# A nanobody against a Helicobacter DinB-like protein

A tryptophan on a loop of the target, a DinB-like domain-containing protein from Helicobacter, meets all three complementarity-determining regions (CDRs) of the starting nanobody. Beside it, helices present a hydrophobic surface and a cluster of histidines. All structures and outcomes here are predictions from a structural model, unverified by experiment.

Target sequence: MQKDILLLMGRYNQSANSAMIEVLEDLDEVALHKDRGLYYKSIIGTMVHYTAGDASFFKDYFASFCENPPSASKIEAMLESPFALKSEIANDATNLFAAREEIDSYILQVIEGIGDFSAIKELAFPWGAMKKPVYQFIFGILNHGTHHRGMIASVLDTLGVQNDFNGALGI

Starting nanobody: QLQLVESGGGLVQAGGSMRLSCAASGFTLGWAAGWHRQAPGKQRELVAKIFEFFTSYDDSVKGRFTISRDNTKNTVYLQMNSLKVEDTAVYYCAAYSFVNGEVSEYWGQGTQVTVSS

Here is the predicted structure of the unmutated complex.
């Protein structure tokens, strides 16, 4: 049951990001980089933030929940350092969108490879350890993505750009 | 100049509530922040920490204290309810920044919380 719910959330994450990319591809780079007053400034800045987080959390921490973790070589190649995408990805919308799609496929592979979502795990981050059930780690990061897509959707609404990332759930 | 400034401390009766604030200037509160405390004659101890959207609490404060953020003010909060005399301490805000792949730790000056019976 937990695995089915989290796989549904992972598939929603993939579909929602794909739907968002289709909308964002039609905006020019200036519009994507303009400071919109978001915490991470722009549409791209917000997407860079949660993309870098997803890449790093799944590669360096959540993959350890798998018995046989999927290869992280493509994800590692995107990162300049922990929680930071390479500048050629972060500064170029086309590269960022391609990276997002690769990360979303990797996320599903990691979730599929987890056997026990109720297991309590301690993750040793550079700023300290956190001890939680596996499902809370996975739920938290996927919910974080929904939060930031909602922020981007709000900006798109003010620009008159049609969007429906909620409909990507498909249930 | 990078600064963390705590506020909101003071004197409160046991059973009462208080909210501490920690405003960052010169940098954005990024992935991680936390609250620590140091009681008289004791070592500084972690009270609560937040990693973007994950939170963690010392067992002595679970259910009574809540850490949160307001991104619009670049501020992290500690809401303290059902205060006890043993919560008396200087409370310090900590934040973590990533520069060149290294973690840097920043501290505020501290704010006194005194819980009277």
């Amino acid at each position: 049951m937990q695995k089915d719910i989290l796989l549904l959330m992972g598939r929603y994450n993939q579909s929602a990001n794909s739907a968002m990319i289709e909308v964002l591809e039609d905006l020019d780079e200036v519009a994507l980089h303009k400071d919109r007053g978001l915490y991470y400034k722009s549409i791209i800045g917000t997407m860079v933030h949660y993309t870098a987080g997803d890449a790093s959390f799944f590669k360096d921490y959540f993959a350890s929940f798998c018995e046989n973790p999927p290869s992280a070589s493509k994800i590692e190649a995107m990162l300049e350092s922990p929680f930071a995408l390479k500048s050629e990805i972060a500064n170029d919308a086309t590269n960022l969108f391609a990276a997002r799609e690769e990360i979303d496929s990797y996320i599903l592979q990691v979730i599929e490879g987890i056997g026990d979502f109720s297991a309590i795990k301690e993750l040793a981050f550079p700023w300290g350890a956190m001890k939680k059930p596996v499902y809370q780690f996975i739920f938290g990061i996927l919910n974080h993505g929904t939060h930031h897509r909602g922020m981007i959707a709000s900006v798109l609404d003010t620009l008159g750009v049609q969007n429906d990332f909620n409909g990507a759930l498909g249930i | 100049q990078l600064q963390l400034v705590e506020s909101g401390g003071g004197l409160v009766q046991a059973g009462g509530s208080m909210r501490l604030s920690c405003a960052a200037s010169g940098f954005t509160l990024g992935w991680a922040a936390g609250w620590h405390r140091q009681a008289p004659g004791k070592q500084r101890e972690l009270v609560a920490k937040i990693f973007e959207f994950f939170t963690s609490y010392d067992d002595s404060v679970k259910g009574r204290f809540t850490i949160s953020r307001d991104n619009t003010k670049n501020t992290v909060y500690l809401q303290m309810n059902s205060l006890k005399v043993e919560d008396t301490a200087v409370y310090y805000c900590a934040a973590y920044s990533f520069v060149n792949g290294e973690v840097s730790e920043y501290w505020g000056q501290g704010t006194q919380v005194t819980v009277s019976s």

Numbering runs sequentially along each chain rather than by an antibody scheme. Every mutation is in the binder, and each variant is made from and compared with the reference, the best design so far.

## CDR3 and the target's aromatic loops

Under Phe98Arg, interaction with the target is predicted to be disfavoured. In CDR3, Phe98 lies against target Phe83 and Trp127. Arginine gives up both contacts for a hydrogen bond to the backbone of target Pro82, which probably does not repay the lost ring packing. Phe98 stays.

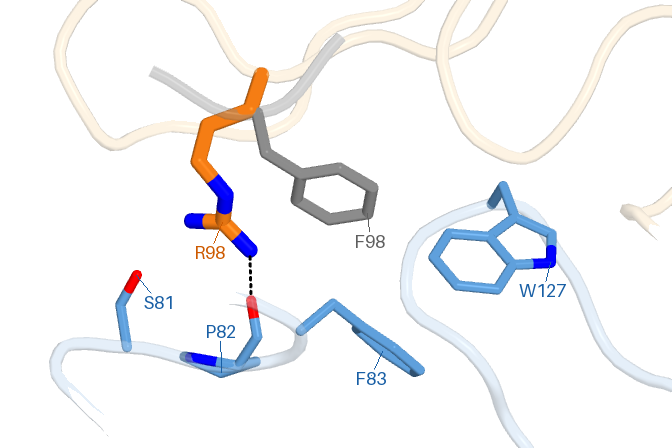
Phe98Arg beside target Pro82, Phe83 and Trp127, with the old side chain in gray, the new one in orange and target residues in blue. Dashes in these pictures mark polar contacts in a single prediction; a bond that most other predictions lack is treated as absent in the text.

## The histidine cluster and the strand

With Ala32Val + Glu52Met, predicted binding goes down. CDR1 position 32 touches target Trp127 either way. In CDR2, methionine trades the hydrogen bonds from Glu52 to target His49 and His144 for packing against Phe57, Ile141 and His144, while binder Trp31 loses target Gly53. The histidines likely prefer a carboxylate partner, though valine may share the cost. Neither mutation is kept.

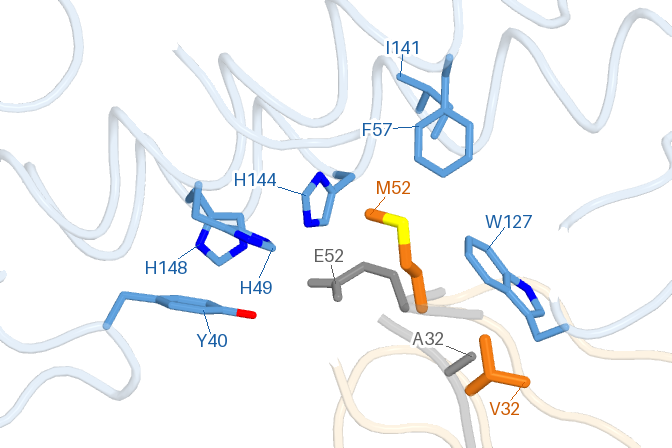
Ala32Val + Glu52Met with target His49, Phe57, Trp127, Ile141 and His144.

The Ser56Gln variant shows essentially unchanged binding in the model. Ser56 of CDR2 only grazes Met130 on a target strand. The longer glutamine rests against it, and binder Trp31 picks up target Trp127. These added contacts bring no clear benefit, so serine remains.

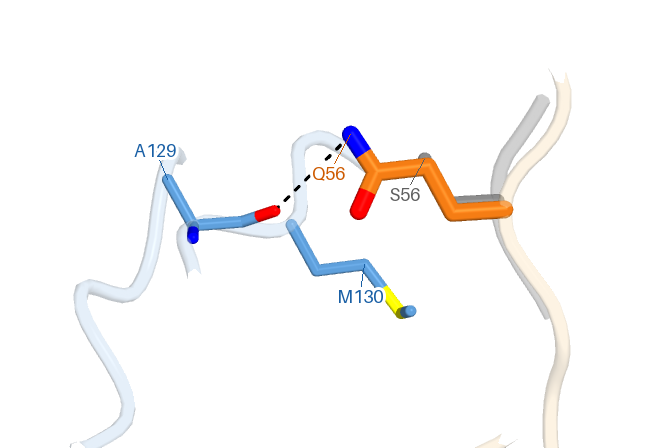
Ser56Gln next to target Ala129 and Met130.

## The aromatic core

Trp31Phe + Ser56Lys + Ser97Arg + Val103Leu appears strongly detrimental to predicted binding. In the reference, Trp31 of CDR1 spans target His49, Gly53, Phe57 and Phe83, and Val103 of CDR3 meets target Pro126; the two serines contribute little contact. The variant has no reliable placement. A smaller ring may underfill the site, and the added positive charges may suit it poorly, but these effects cannot be separated. The reference stands.

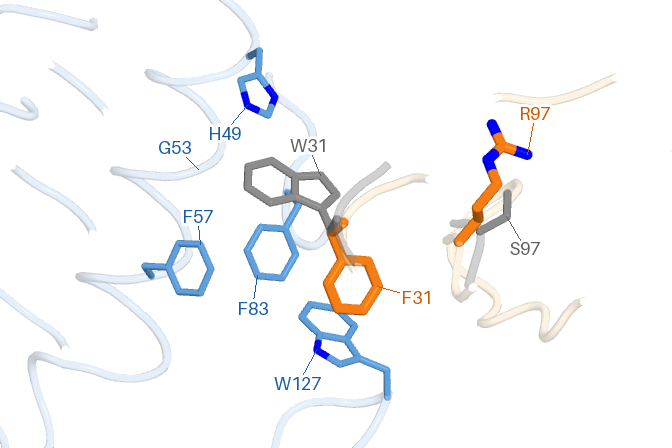
Trp31Phe and Ser97Arg laid onto the reference pose, with target His49, Gly53, Phe57 and Phe83.

Under Trp31Tyr + Phe53Leu + Phe54Tyr + Val103Ile, the modelled interaction is heavily disfavoured. Besides altering positions 31 and 103, this changes two CDR2 rings: Phe53, which covers target Gly140, Ile141 and His144, and Phe54, which sits among target Met130, Lys132 and Phe137. Burying new hydroxyls could be costly, but the complex is too uncertain to show it. The set is dropped.

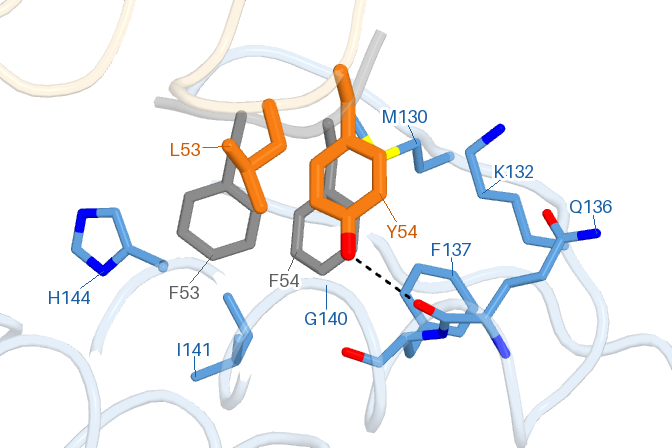
Phe53Leu and Phe54Tyr with target Met130, Lys132, Phe137, Ile141 and His144.

With Phe51Trp + Phe53Glu + Tyr96His + Gly101His, expected binding falls sharply. Phe51 of CDR2 normally contacts target Phe125, Trp127 and Met130. In CDR3, Tyr96 leans on target Trp127 and Gly101 brushes target Ser81. No dependable arrangement emerges for the variant; crowding at 51 and a charge facing a largely nonpolar patch at 53 are plausible causes. Nothing carries forward.

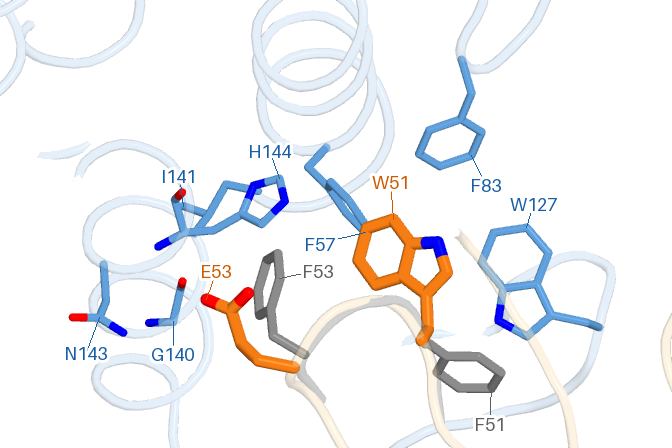
Phe51Trp and Phe53Glu overlaid on the reference pose, with target Phe57, Trp127, Gly140 and Ile141.

The Leu29Arg + Glu52Gly + Phe54Tyr + Tyr96Phe variant shows greatly reduced computed binding. Leu29 of CDR1 bonds to target Tyr39 through its backbone, which arginine could in principle preserve. Glycine, however, removes the carboxylate serving the target histidines, while position 54 gains a hydroxyl and 96 loses one. The model cannot place this variant with confidence, leaving the cause open and the reference unchanged.

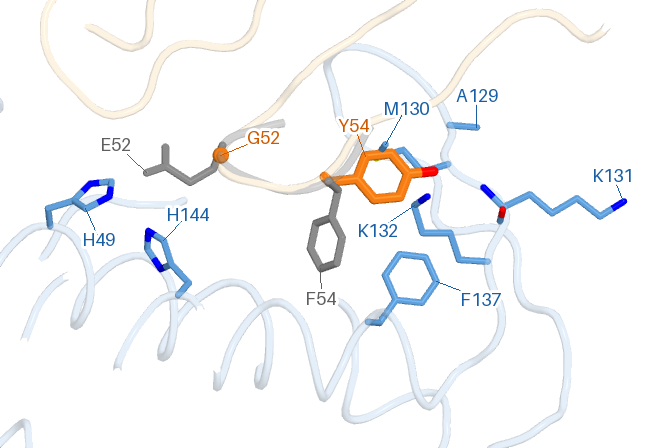
Glu52Gly and Phe54Tyr laid onto the reference pose, with target His49, Met130, Phe137 and His144.

## CDR2 between helix and strand

Phe53Pro appears beneficial to predicted binding. Proline covers the same helical target residues as phenylalanine: Gly140, Ile141 and His144. The new contacts arise around it, as binder Trp31 reaches target His144, binder Glu52 bonds to target His148, and binder Phe54 meets target Phe57. The compact, rigid ring probably shapes CDR2 and lets its neighbours sit closer. This variant becomes the reference.

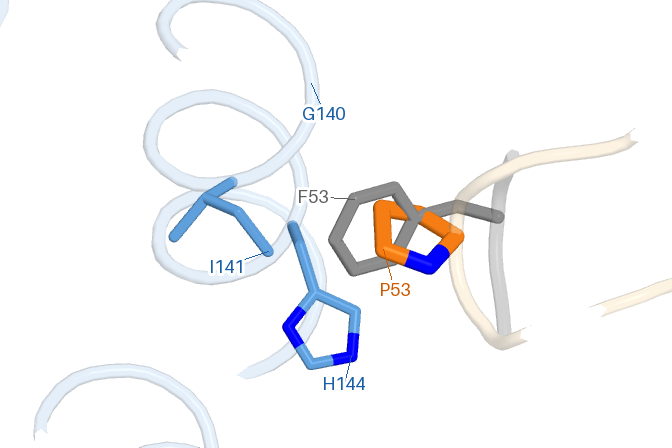
Phe53Pro against target Gly140, Ile141 and His144.

Under Glu52Asn + Pro53Tyr, interaction is predicted to be strongly disfavoured. In the reference, Glu52 now hydrogen-bonds to target Tyr40, His49, His144 and His148. Shorter, neutral asparagine may fail to span that network, and tyrosine returns bulk to the helix face. There is no trustworthy pose to confirm either idea, and both mutations are discarded.

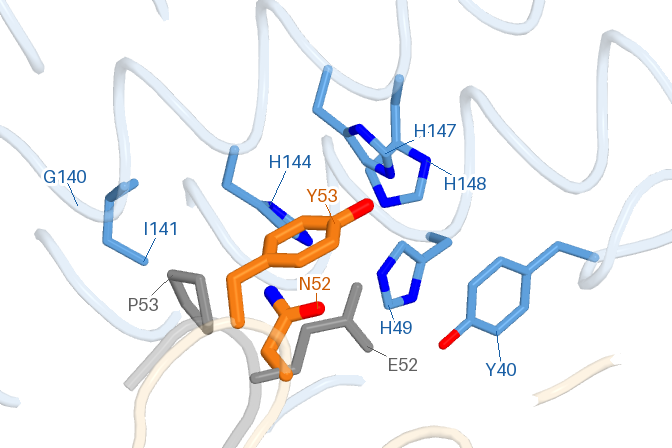
Glu52Asn + Pro53Tyr overlaid on the reference pose, with target Tyr40, His49, Ile141, His144 and His148.

With Thr55Ser + Ser56Asp, modelled binding goes up. Position 55 keeps its backbone hydrogen bond to target Lys132, and position 56, already against target Met130 in this reference, stays there. The contacts do not explain the gain, although aspartate might complement the charge of target Lys131 and Lys132. Both mutations enter the reference.

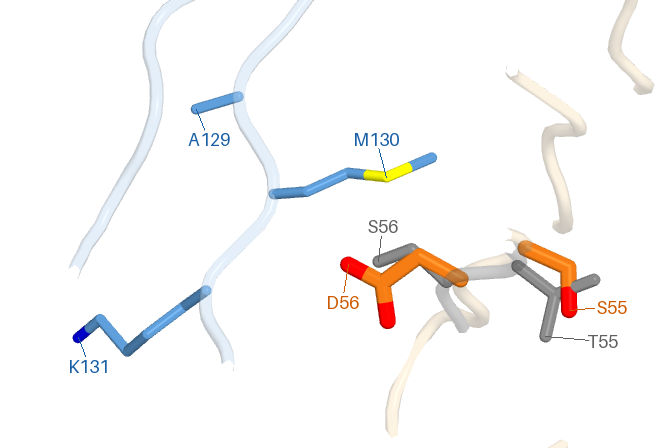
Thr55Ser + Ser56Asp beside target Ala129, Met130 and Lys131.

The Phe51Ile + Phe54Ile variant shows far weaker predicted binding. In the reference, Phe51 nestles among target Phe57, Phe83, Phe125 and Trp127, while Phe54 bridges the target's strand and helices. With isoleucines, the nanobody finds no convincing position. Hydrophobicity alone seems insufficient, and at least one site probably needs the reach of a flat ring. Both phenylalanines stay.

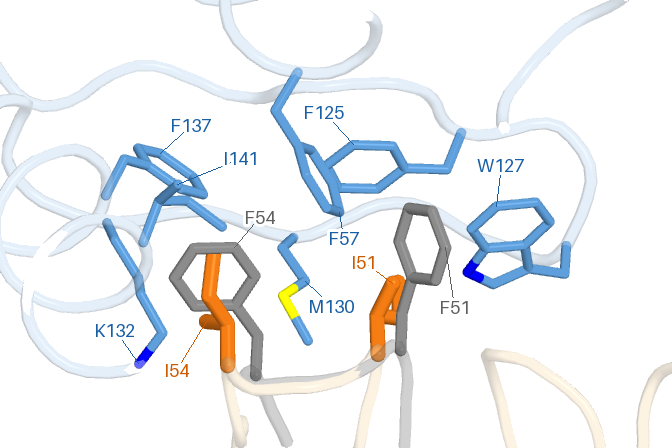
Phe51Ile + Phe54Ile among target Phe57, Phe125, Trp127, Met130 and Phe137.

## CDR1 and the neighbouring loops

Thr28Ile appears inconsequential for computed binding. Thr28 of CDR1 has no consistent target contact in this reference. Isoleucine reaches target Tyr39, but binder Phe98 loses target Pro82, and the two changes may offset each other. Threonine is retained.

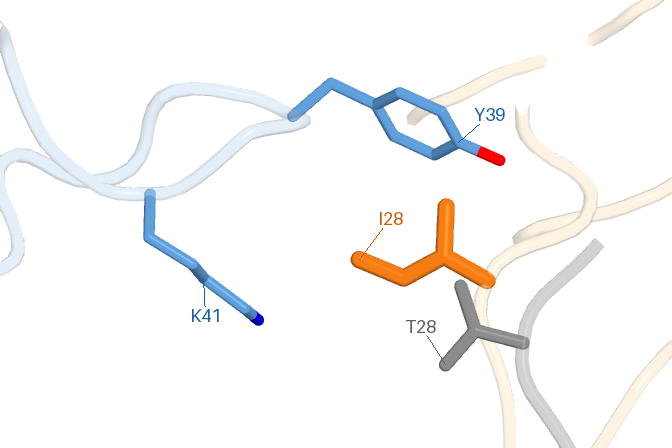
Thr28Ile near target Tyr39 and Lys41.

Under Trp31Phe + Pro53Phe + Ser55Thr + Val103Leu, the expected interaction is greatly disfavoured. Phe31 touches target Phe83 and Trp127 but abandons the helical residues His49, Gly53, Phe57 and His144. Binder positions 53 and 103 keep their partners, while Thr55 only skims target Lys132. Elsewhere, binder Phe51 exchanges target Phe83 for Met130, and binder Glu52 and Phe54 lose target Tyr40 and Phe57, respectively. A smaller ring at 31 with a larger one at 53 plausibly unseats the core. The reference holds.

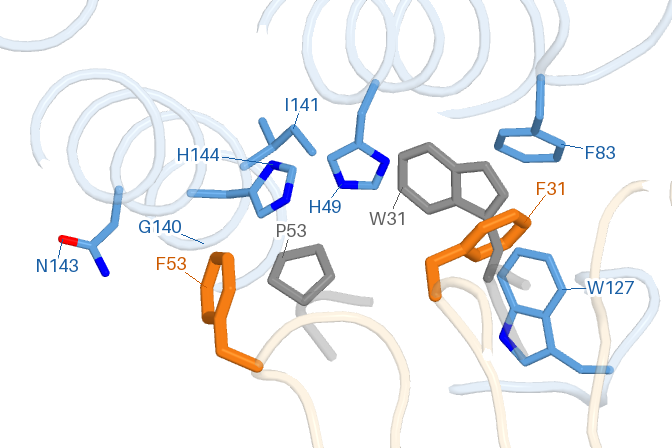
Trp31Phe and Pro53Phe with target His49, Phe83, Trp127, Ile141 and His144.

With Phe51Tyr + Glu52Arg + Asp56Asn + Val103Ala, predicted binding drops steeply. Arginine puts a long cation where glutamate served the target histidines, and tyrosine adds a hydroxyl to an aromatic cluster. Asparagine removes the charge beside target Met130, and alanine offers less surface to target Pro126 and Trp127. Any of these could contribute, as the variant's pose is unresolved. None is adopted.

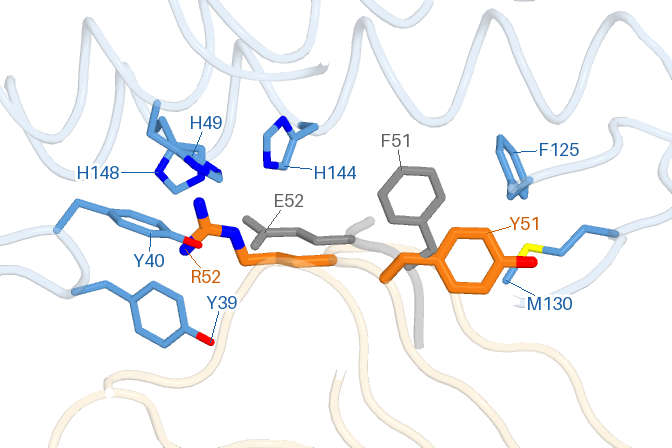
Phe51Tyr and Glu52Arg laid onto the reference pose, with target Tyr40, His49, Phe125, His144 and His148.

The Leu29Ile + Ala32Gly + Ser55Thr + Ser97Asp variant shows improved binding in the model. Ile29 restores a backbone hydrogen bond to target Tyr39 that had lapsed in the reference. Gly32 largely withdraws from target Trp127, which gains packing from binder Trp31 and a backbone hydrogen bond from binder Ile50. Binder Phe54 adds target Phe125. Thr55 keeps the bond to target Lys132, and CDR3 position 97 still makes no stable contact. Removing the methyl at 32 may let target Trp127 settle deeper, but no mutation is isolated. All four are kept.

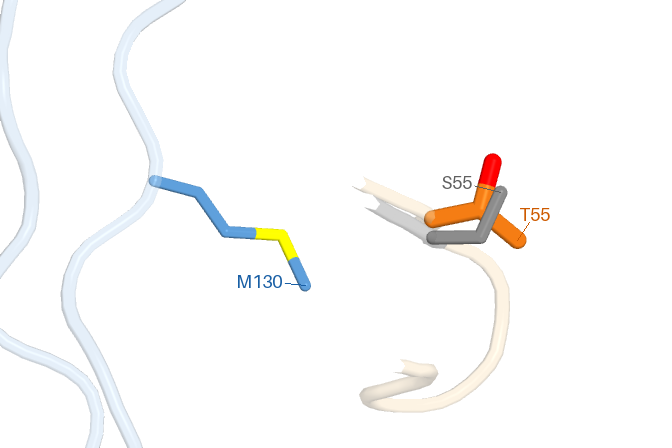
Ser55Thr beside target Met130.

## The whole interface

This last variant is the best overall, with a confidently modelled interface and far better predicted binding than the start. It carries Leu29Ile + Ala32Gly + Phe53Pro + Ser56Asp + Ser97Asp, with position 55 back to threonine.

Final nanobody: QLQLVESGGGLVQAGGSMRLSCAASGFTIGWGAGWHRQAPGKQRELVAKIFEPFTDYDDSVKGRFTISRDNTKNTVYLQMNSLKVEDTAVYYCAAYDFVNGEVSEYWGQGTQVTVSS

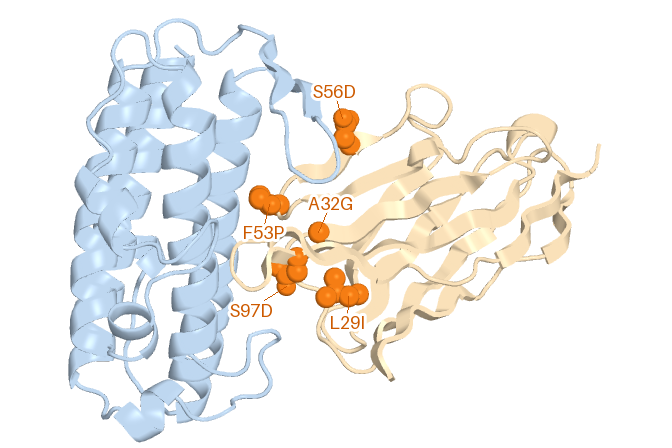
The final complex, with the target in pale blue, the binder in pale orange and side chains that differ from the start as orange spheres.

The predictions favour a binder with an aromatic core around one acidic anchor. Tryptophan at 31 and phenylalanines at 51 and 54 fill the hydrophobic site, glutamate at 52 engages the target histidines, and compact proline at 53 fits against the helix. Binder Tyr96, Phe98 and Val103 enclose target Trp127. At the edges, backbone bonds from positions 29 and 55 hold target Tyr39 and Lys132. Isoleucine at 29, glycine at 32 and aspartates at 56 and 97 are favoured only as parts of combinations.

The predictions argue against arginine at 98 and, from combined mutations, against replacing Glu52, shrinking Trp31, returning bulk to 53, or making 51 and 54 aliphatic or hydroxylated. Extra peripheral packing from isoleucine at 28 or glutamine at 56 is expected to gain little.